A binder for the Burkholderiales UPF0102 protein CUZ56_02956 has to meet several kinds of chemistry at one site. A strand offers backbone hydrogen bonds, aromatic and aliphatic side chains lie beside it, and the neighbouring helices carry charges of both signs. Covering such a surface means replacing its water with groups that suit each part.

The target sequence is: MFWHRAAKGSGACAEDAALRYLKKQNMSLLARNFQPAGRGMADLDLVMQERDGTVVFVEVRLRTHTGFGGAGESISAQKQRRLIQAARYFLMRYRTVPAARFDVVAFEDEALAQPLWLRSAFEVRDNG

The starting design, a minibinder of 64 residues, is: MYASPEEFARAAEARTGFRVLEIEPNPDADEDLPYGFYLIVESDKGNRINVYPDQDLDFVARLR

This is the structural model for those sequences.
């Protein structure tokens, strides 16, 4: 079993499908494939914005035909930490830091017909 | 709006100050994502991002 992240070229289909879906949910695209230069940070697949200005960092996942677990399988704690660091780095561009969260958009198979949208899959800030 | 990928790349460099590293094909373009290419650009801080012709270049420049 393996999860397939959308990649450049043929693998970009899942990211495209997620973006189309989220646009239909009245979100707008702020950035795609933001790749911070620093160590300890993951790349950000999609950065979207809600109408109220909330910034939503979206991880796109694709379950393969042979996979175990659901499309909403949780992101490891290590991956979450790297994503949070990248999100905080992204948010440094704002004079006033907006509300922000992490969502997951997952597809159960390569047909990409039914996105599973997990809002607030984990927090951008810890309670420190 | 842009006559060629190279024209878009020049506009993006001029507007953002970022360096265009690659012009990549986007063979799955459609009505919702209508462009047959995108750019991979790099800021002066070494951050990279994909830039599509319908994105707001003023906002992209803020992602330095």
């Amino acid at each position: 079993m393996f999860w397939h992240r959308a990649a450049k070229g043929s693998g970009a289909c899942a990211e495209d499908a997620a973006l189309r879906y989220l646009k239909k949910q009245n979100m707008s695209l702020l950035a795609r494939n933001f790749q911070p230069a620093g160590r300890g940070m993951a790349d950000l697949d999609l950065v979207m914005q809600e109408r109220d200005g909330t910034v939503v960092f979206v991880e796109v996942r694709l379950r393969t035909h042979t996979g175990f677990g659901g499309a909403g399988e949780s992101i490891s704690a290590q991956k979450q930490r790297r994503l949070i660091q990248a999100a905080r780095y992204f948010l440094m561009r704002y004079r006033t830091v907006p509300a922000a969260r992490f969502d997951v958009v997952a597809f159960e198979d390569e047909a990409l017909a039914q996105p599973l949208w997990l809002r607030s899959a984990f927090e951008v800030r810890d309670n420190g | 709006m842009y006559a060629s990928p190279e024209e878009f790349a020049r506009a993006a460099e001029a507007r953002t100050g970022f360096r265009v590293l690659e012009i990549e094909p986007n063979p799955d373009a459609d009505e919702d994502l209508p462009y047959g290419f995108y750019l991979i650009v790099e800021s002066d801080k070494g951050n990279r991002i994909n830039v599509y012709p319908d994105q707001d270049l003023d906002f992209v420049a803020r992602l330095r």

All structures and binding effects described here are computed, and none is measured. Each trial makes one or more swaps in the baseline, the best binder so far.

Trial 1 swaps D to N at position 28, L to R at position 33 and L to F at position 63. With these swaps, predicted binding is greatly diminished. In the baseline, loop residue L33 rests on the target's D16, L19 and R20, D28 grazes its C13 and R20, and L63 in the second helix meets its F90. The variant has no reliable placement. An arginine beside the target's R20 may be repelled, but no swap can be blamed alone.

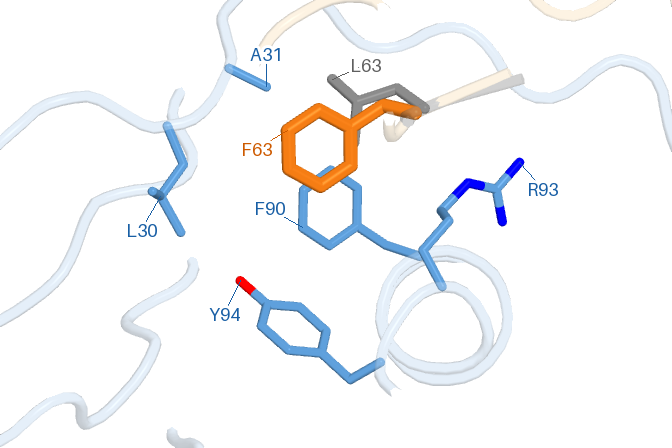
L to F at position 63, with the old side chain gray, the new one orange, and target residues, including F90, R93 and Y94, blue. Each close-up shows one of several predicted models, with close polar atoms joined by dashes; the text follows the consensus of the predictions, so the two can differ.

Trial 2 swaps R to K at position 48, in the third strand. Against the baseline, the variant is predicted to bind about equally well. Either residue lies against the target's Q35 and pairs with it backbone to backbone, a bond that needs no particular side-chain tip. The binder's I49 loses its contact with the target's F34, at no evident cost.

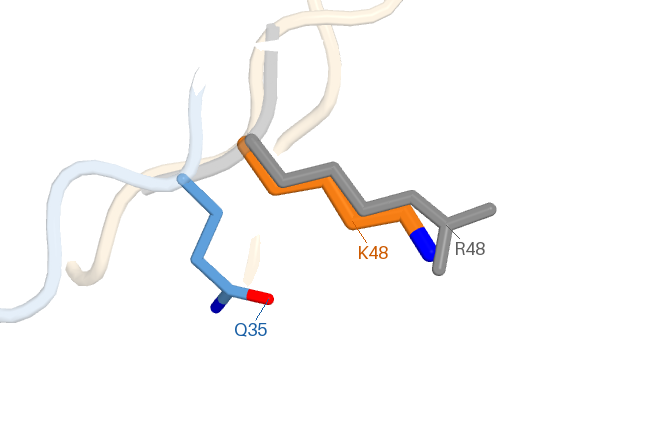
R to K at position 48, beside the target's Q35.

Trial 3 swaps L to M at position 33, which leaves the design an about equally good binder in the prediction. Methionine keeps the packing on the target's L19 and R20 and gives up D16. A flexible nonpolar chain seems an adequate substitute, but the baseline keeps leucine.

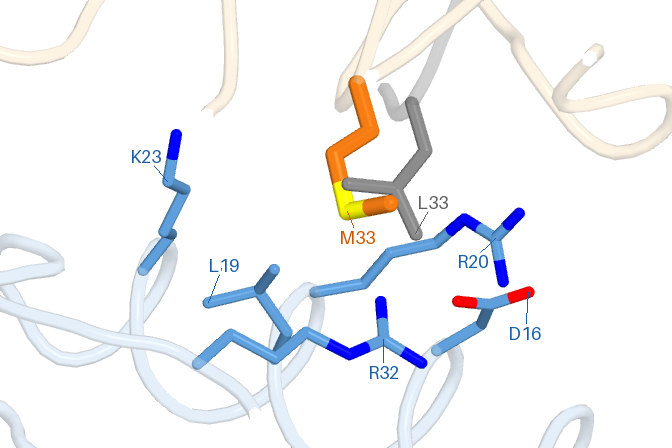
L to M at position 33, near the target's D16, L19 and R20.

Trial 4 swaps D to F at position 28, R to H at position 48 and Y to S at position 52. In their presence, modelled binding falls sharply. The baseline's loop residue Y52 both lies against the target's R32 and hydrogen-bonds to it, and serine is probably too short to do the same. With no trustworthy complex for the variant, that loss cannot be separated from the other swaps.

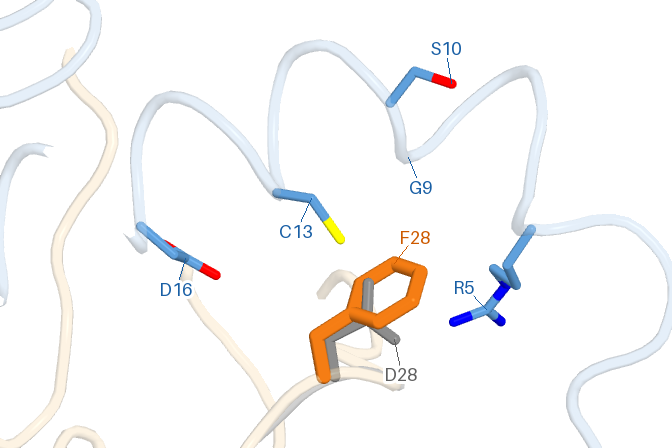
D to F at position 28, with the target's G9, C13 and D16 among the residues drawn.

Trial 5 swaps L to D at position 33. Compared with the baseline, it is expected to bind worse. Leucine's packing on the target's D16, L19 and R20 disappears, and aspartate finds no lasting contact, despite the positive R20. The binder's D28 also comes up against the like-charged D16 of the target. Since methionine is tolerated, this spot appears to want nonpolar bulk.

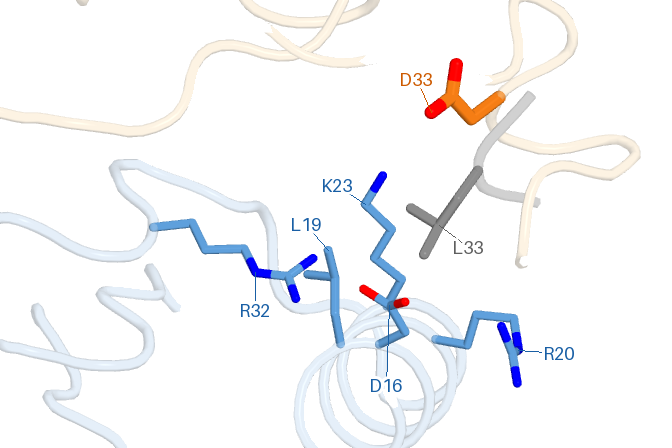
L to D at position 33, near the target's D16, L19 and R20.

Trial 6 swaps G to P at position 36, making the design a stronger predicted binder and the new baseline. Neither residue keeps in touch with the target, so contacts do not explain the gain. Proline restricts the backbone and may steady the loop that carries the binder's L33.

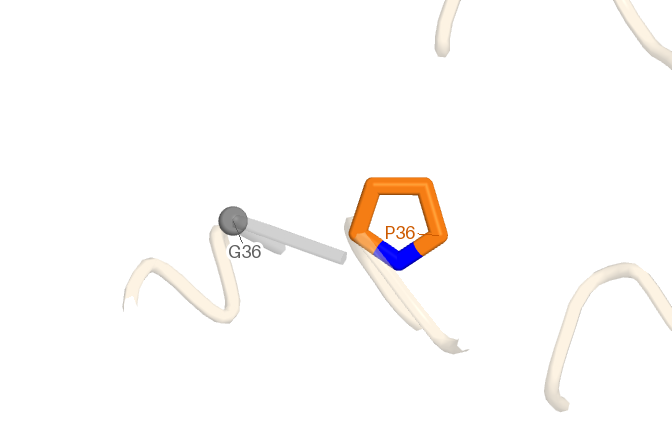
G to P at position 36, with no target residue close enough to draw.

Trial 7 swaps E to R at position 24, G to S at position 46 and L to K at position 63. With all three present, computed binding is much weaker, and no dependable arrangement emerges. In the baseline, E24 in the first strand has no steady partner, and G46 in the third only brushes the target's Q35 and A37. L63 sits against the target's F90 and R93, so lysine there would bring a positive charge near an arginine, one plausible cause.

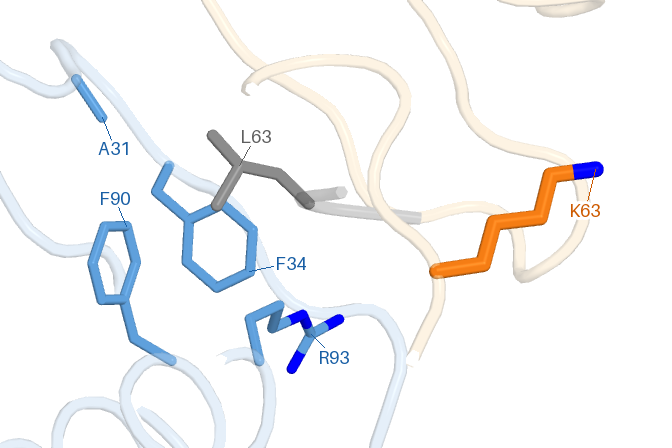
L to K at position 63, overlaid on the earlier design's pose near the target's F90 and R93.

Trial 8 swaps N to Y at position 50, in the third strand. Relative to the baseline, it is predicted to bind about as well, and asparagine stays. The backbone bond to the target's R32 and the packing on its N33 survive. The hydrogen bond to N33 goes, perhaps offset by new packing on R32.

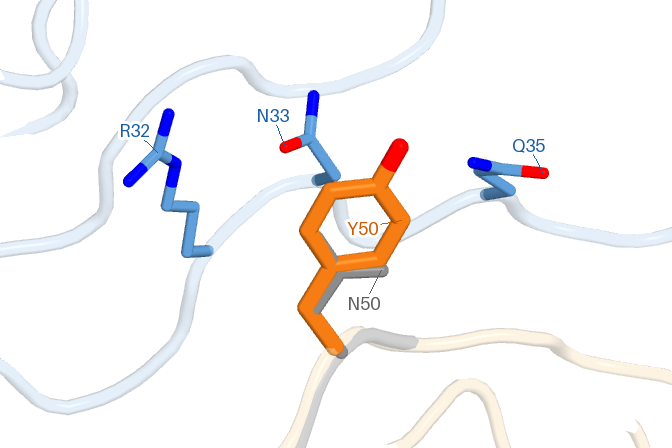
N to Y at position 50, beside the target's R32, N33 and Q35.

Trial 9 swaps L to A at position 33, F to A at position 59 and L to P at position 63. Together they leave a far weaker predicted binder, with no credible docking. The alanines remove most of the side chains that cover the target's L19 and R20 (from position 33) and its L30 and F90 (from 59). Proline replaces another partner of F90 and may distort the binder's second helix. Their separate costs are unknown.

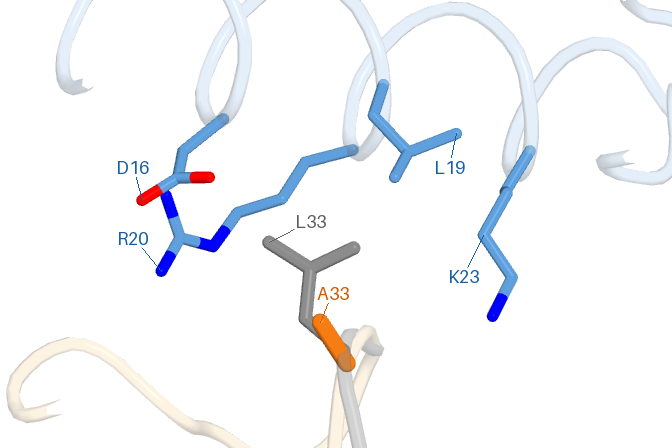
L to A at position 33, overlaid on the earlier design's pose near the target's D16, L19 and R20.

Trial 10 swaps E to D at position 6, in the first helix. With this swap, modelled binding appears essentially unaffected, and the baseline stands. The charge is conserved, and neither side chain engages the target persistently.

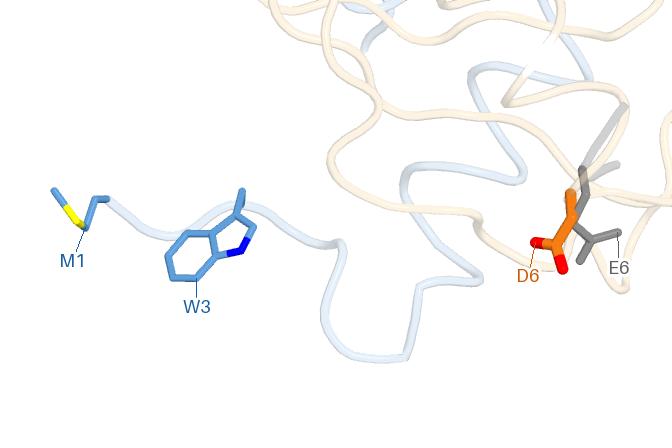
E to D at position 6, with the target's M1 and W3.

Trial 11 swaps I to L at position 49, in the third strand. Versus the baseline, it is predicted to bind better, and it is carried forward. Isoleucine touches the target's A31 and F34, and leucine only F34. Elsewhere, the binder's D28 gains a backbone hydrogen bond to the target's R20, and its N50 trades a hydrogen bond to N33 for packing on R32. Moving the side-chain branch away from the backbone may let the strand settle differently.

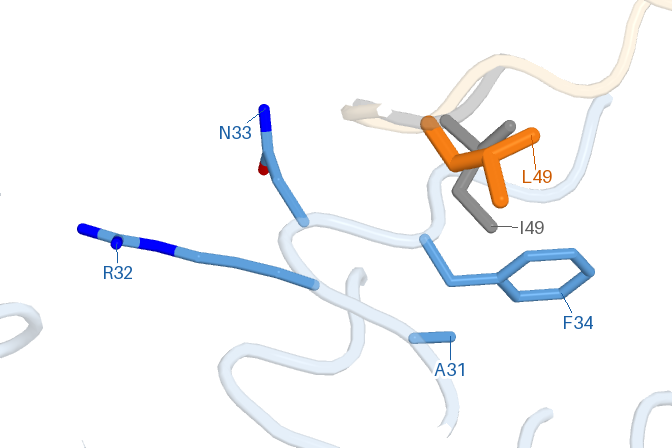
I to L at position 49, beside the target's A31 and F34.

Trial 12 swaps E to K at position 22, N to R at position 26 and N to D at position 47. The result is a stronger computed binder, which becomes the baseline. In the third strand, D47 keeps asparagine's packing on the target's F34 and Y89 and its hydrogen bonds to Y89 and the A37 backbone, while adding contact with P36 and a salt bridge to R93. Loop position 26 exchanges a hydrogen bond to the target's K8 for a salt bridge to D16, and position 22 has no steady contact before or after. The binder's Q55 also gains packing on the target's L29.

There are apparent costs: the binder's R26 and K45 sit near the target's R20 and R93, respectively, and its D28 and R64 lose backbone hydrogen bonds to those same arginines. The new charge pairs plausibly outweigh this, though neither is tested alone.

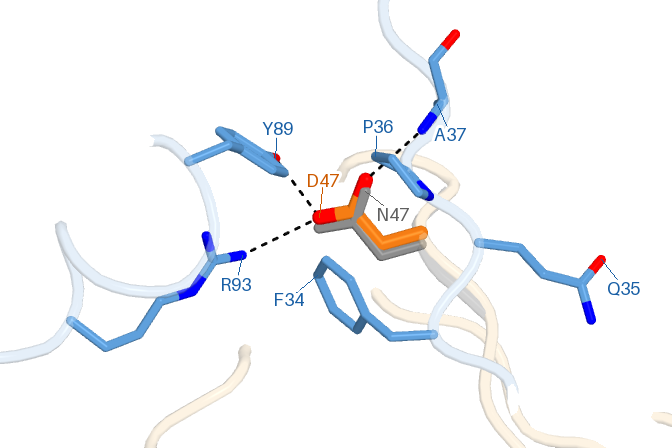
N to D at position 47, among the target's F34, P36, A37, Y89 and R93.

Trial 13 swaps K to D at position 45, L to F at position 49 and Q to E at position 55. In their presence, expected binding drops steeply, and the binder's placement becomes uncertain. Aspartate might have relieved the repulsion between loop residue K45 and the target's R93. However, phenylalanine may crowd the target's F34, and glutamate may spoil the hydrogen bond from loop residue Q55 to the target's L30 backbone.

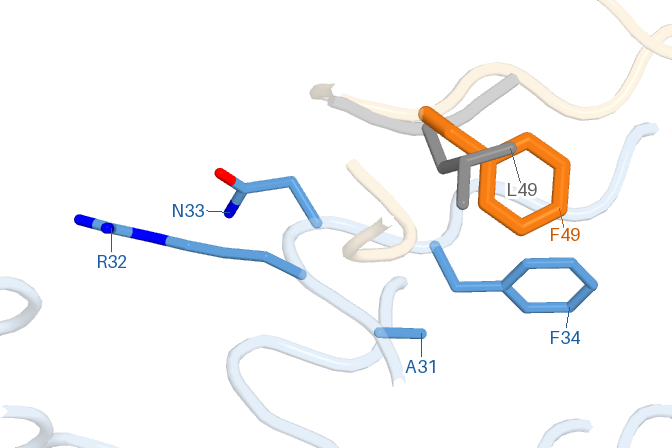
L to F at position 49, overlaid on the earlier design's pose beside the target's A31 and F34.

Trial 14 swaps R to P at position 26, F to L at position 59 and R to A at position 62. Against the baseline, the variant is predicted to bind worse. Proline forfeits the salt bridge to the target's D16, and leucine loses the ring's contacts with L30, F90 and Y94, while position 62 stays marginal. The binder shifts, and its D30, D32 and L33 lose contacts at the target's R20 or D16. Lost charge pairing and lost packing may both contribute.

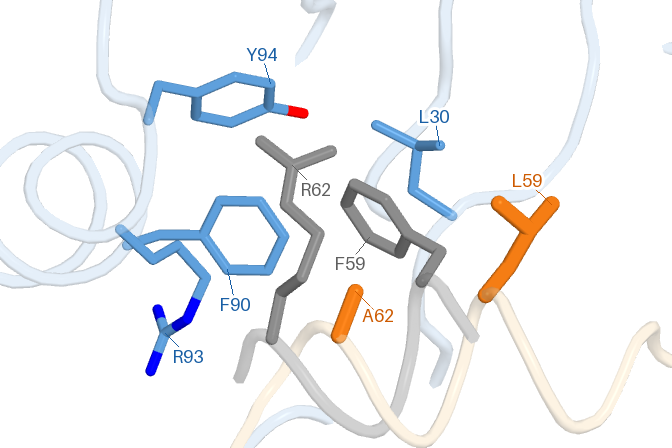
F to L at position 59 and R to A at position 62, near the target's L30, F90, R93 and Y94.

Trial 15 swaps L to W at position 49, Y to F at position 52 and D to S at position 56, leaving a weaker modelled binder. Tryptophan reaches the target's A31 as well as F34. F52 lies on the target's L29 and R32 but lacks tyrosine's hydrogen bond to R32, and position 56 remains unengaged. Despite some gains nearby, the binder's R48 and F59 lose packing on Q35 and F90, respectively. The large ring or the missing hydroxyl could be responsible.

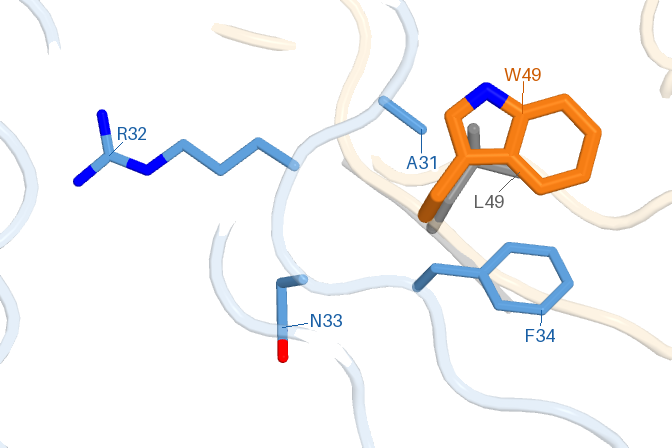
L to W at position 49, beside the target's A31 and F34.

Trial 16 swaps N to E at position 50. With this swap alone, predicted binding is greatly diminished. Asparagine bonds to the target's R32 backbone and to N33, whereas the glutamate variant yields no convincing complex. Tyrosine loses the N33 bond harmlessly in trial 8, so the likelier problem is a charge held where the strands pair, with limited access to water.

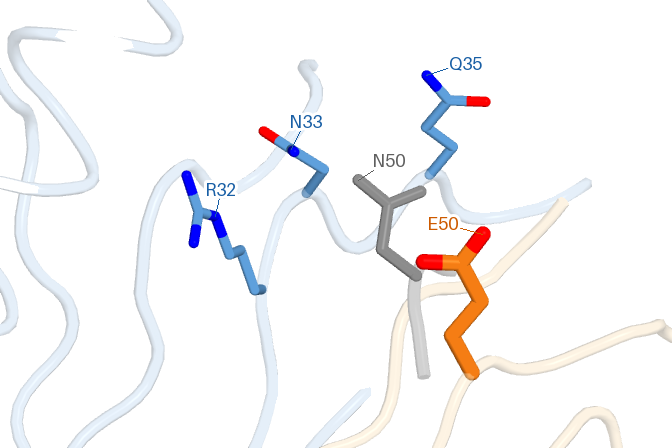
N to E at position 50, beside the target's R32, N33 and Q35.

The best design overall comes from trial 12 and is predicted to bind far better than the start, with a confidently modelled interface. It carries E to K at position 22, N to R at 26, G to P at 36, N to D at 47 and I to L at 49.

Its sequence is: MYASPEEFARAAEARTGFRVLKIEPRPDADEDLPYPFYLIVESDKGDRLNVYPDQDLDFVARLR

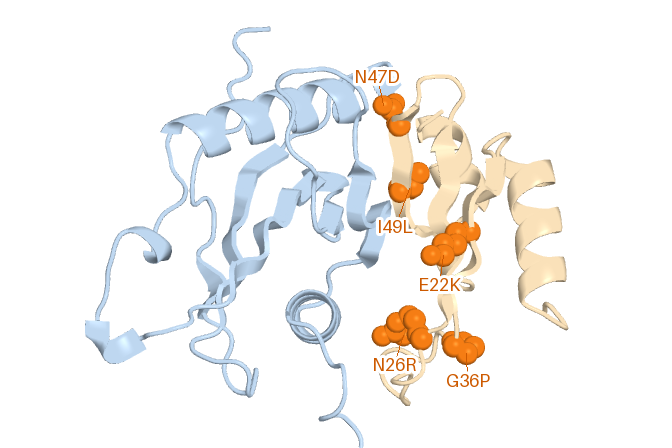
The final complex, with the target pale blue, the binder pale orange, and side chains that differ from the start as orange spheres.

For this target, the predictions favor a binder strand whose positions 48 and 50 pair with the backbone of Q35 and R32. Along that strand they favor leucine at 49 against F34, an uncharged residue at 50 and, on the evidence of a combined swap, aspartate at 47 near R93. On one flank, the target's L19 and R20 suit leucine or methionine at 33, with the binder's R26 and D30 supplying salt bridges and proline at 36 in the loop. On the other, the binder's F59 and L63 cover the nonpolar patch around the target's F90, while Y52 hydrogen-bonds to the target's R32. The clearest things to avoid are aspartate at 33 and glutamate at 50. Aromatic rings at 49, loss of the hydroxyl at 52, smaller residues at 59 and replacements for L63 are also disfavored, though each is seen only alongside other swaps.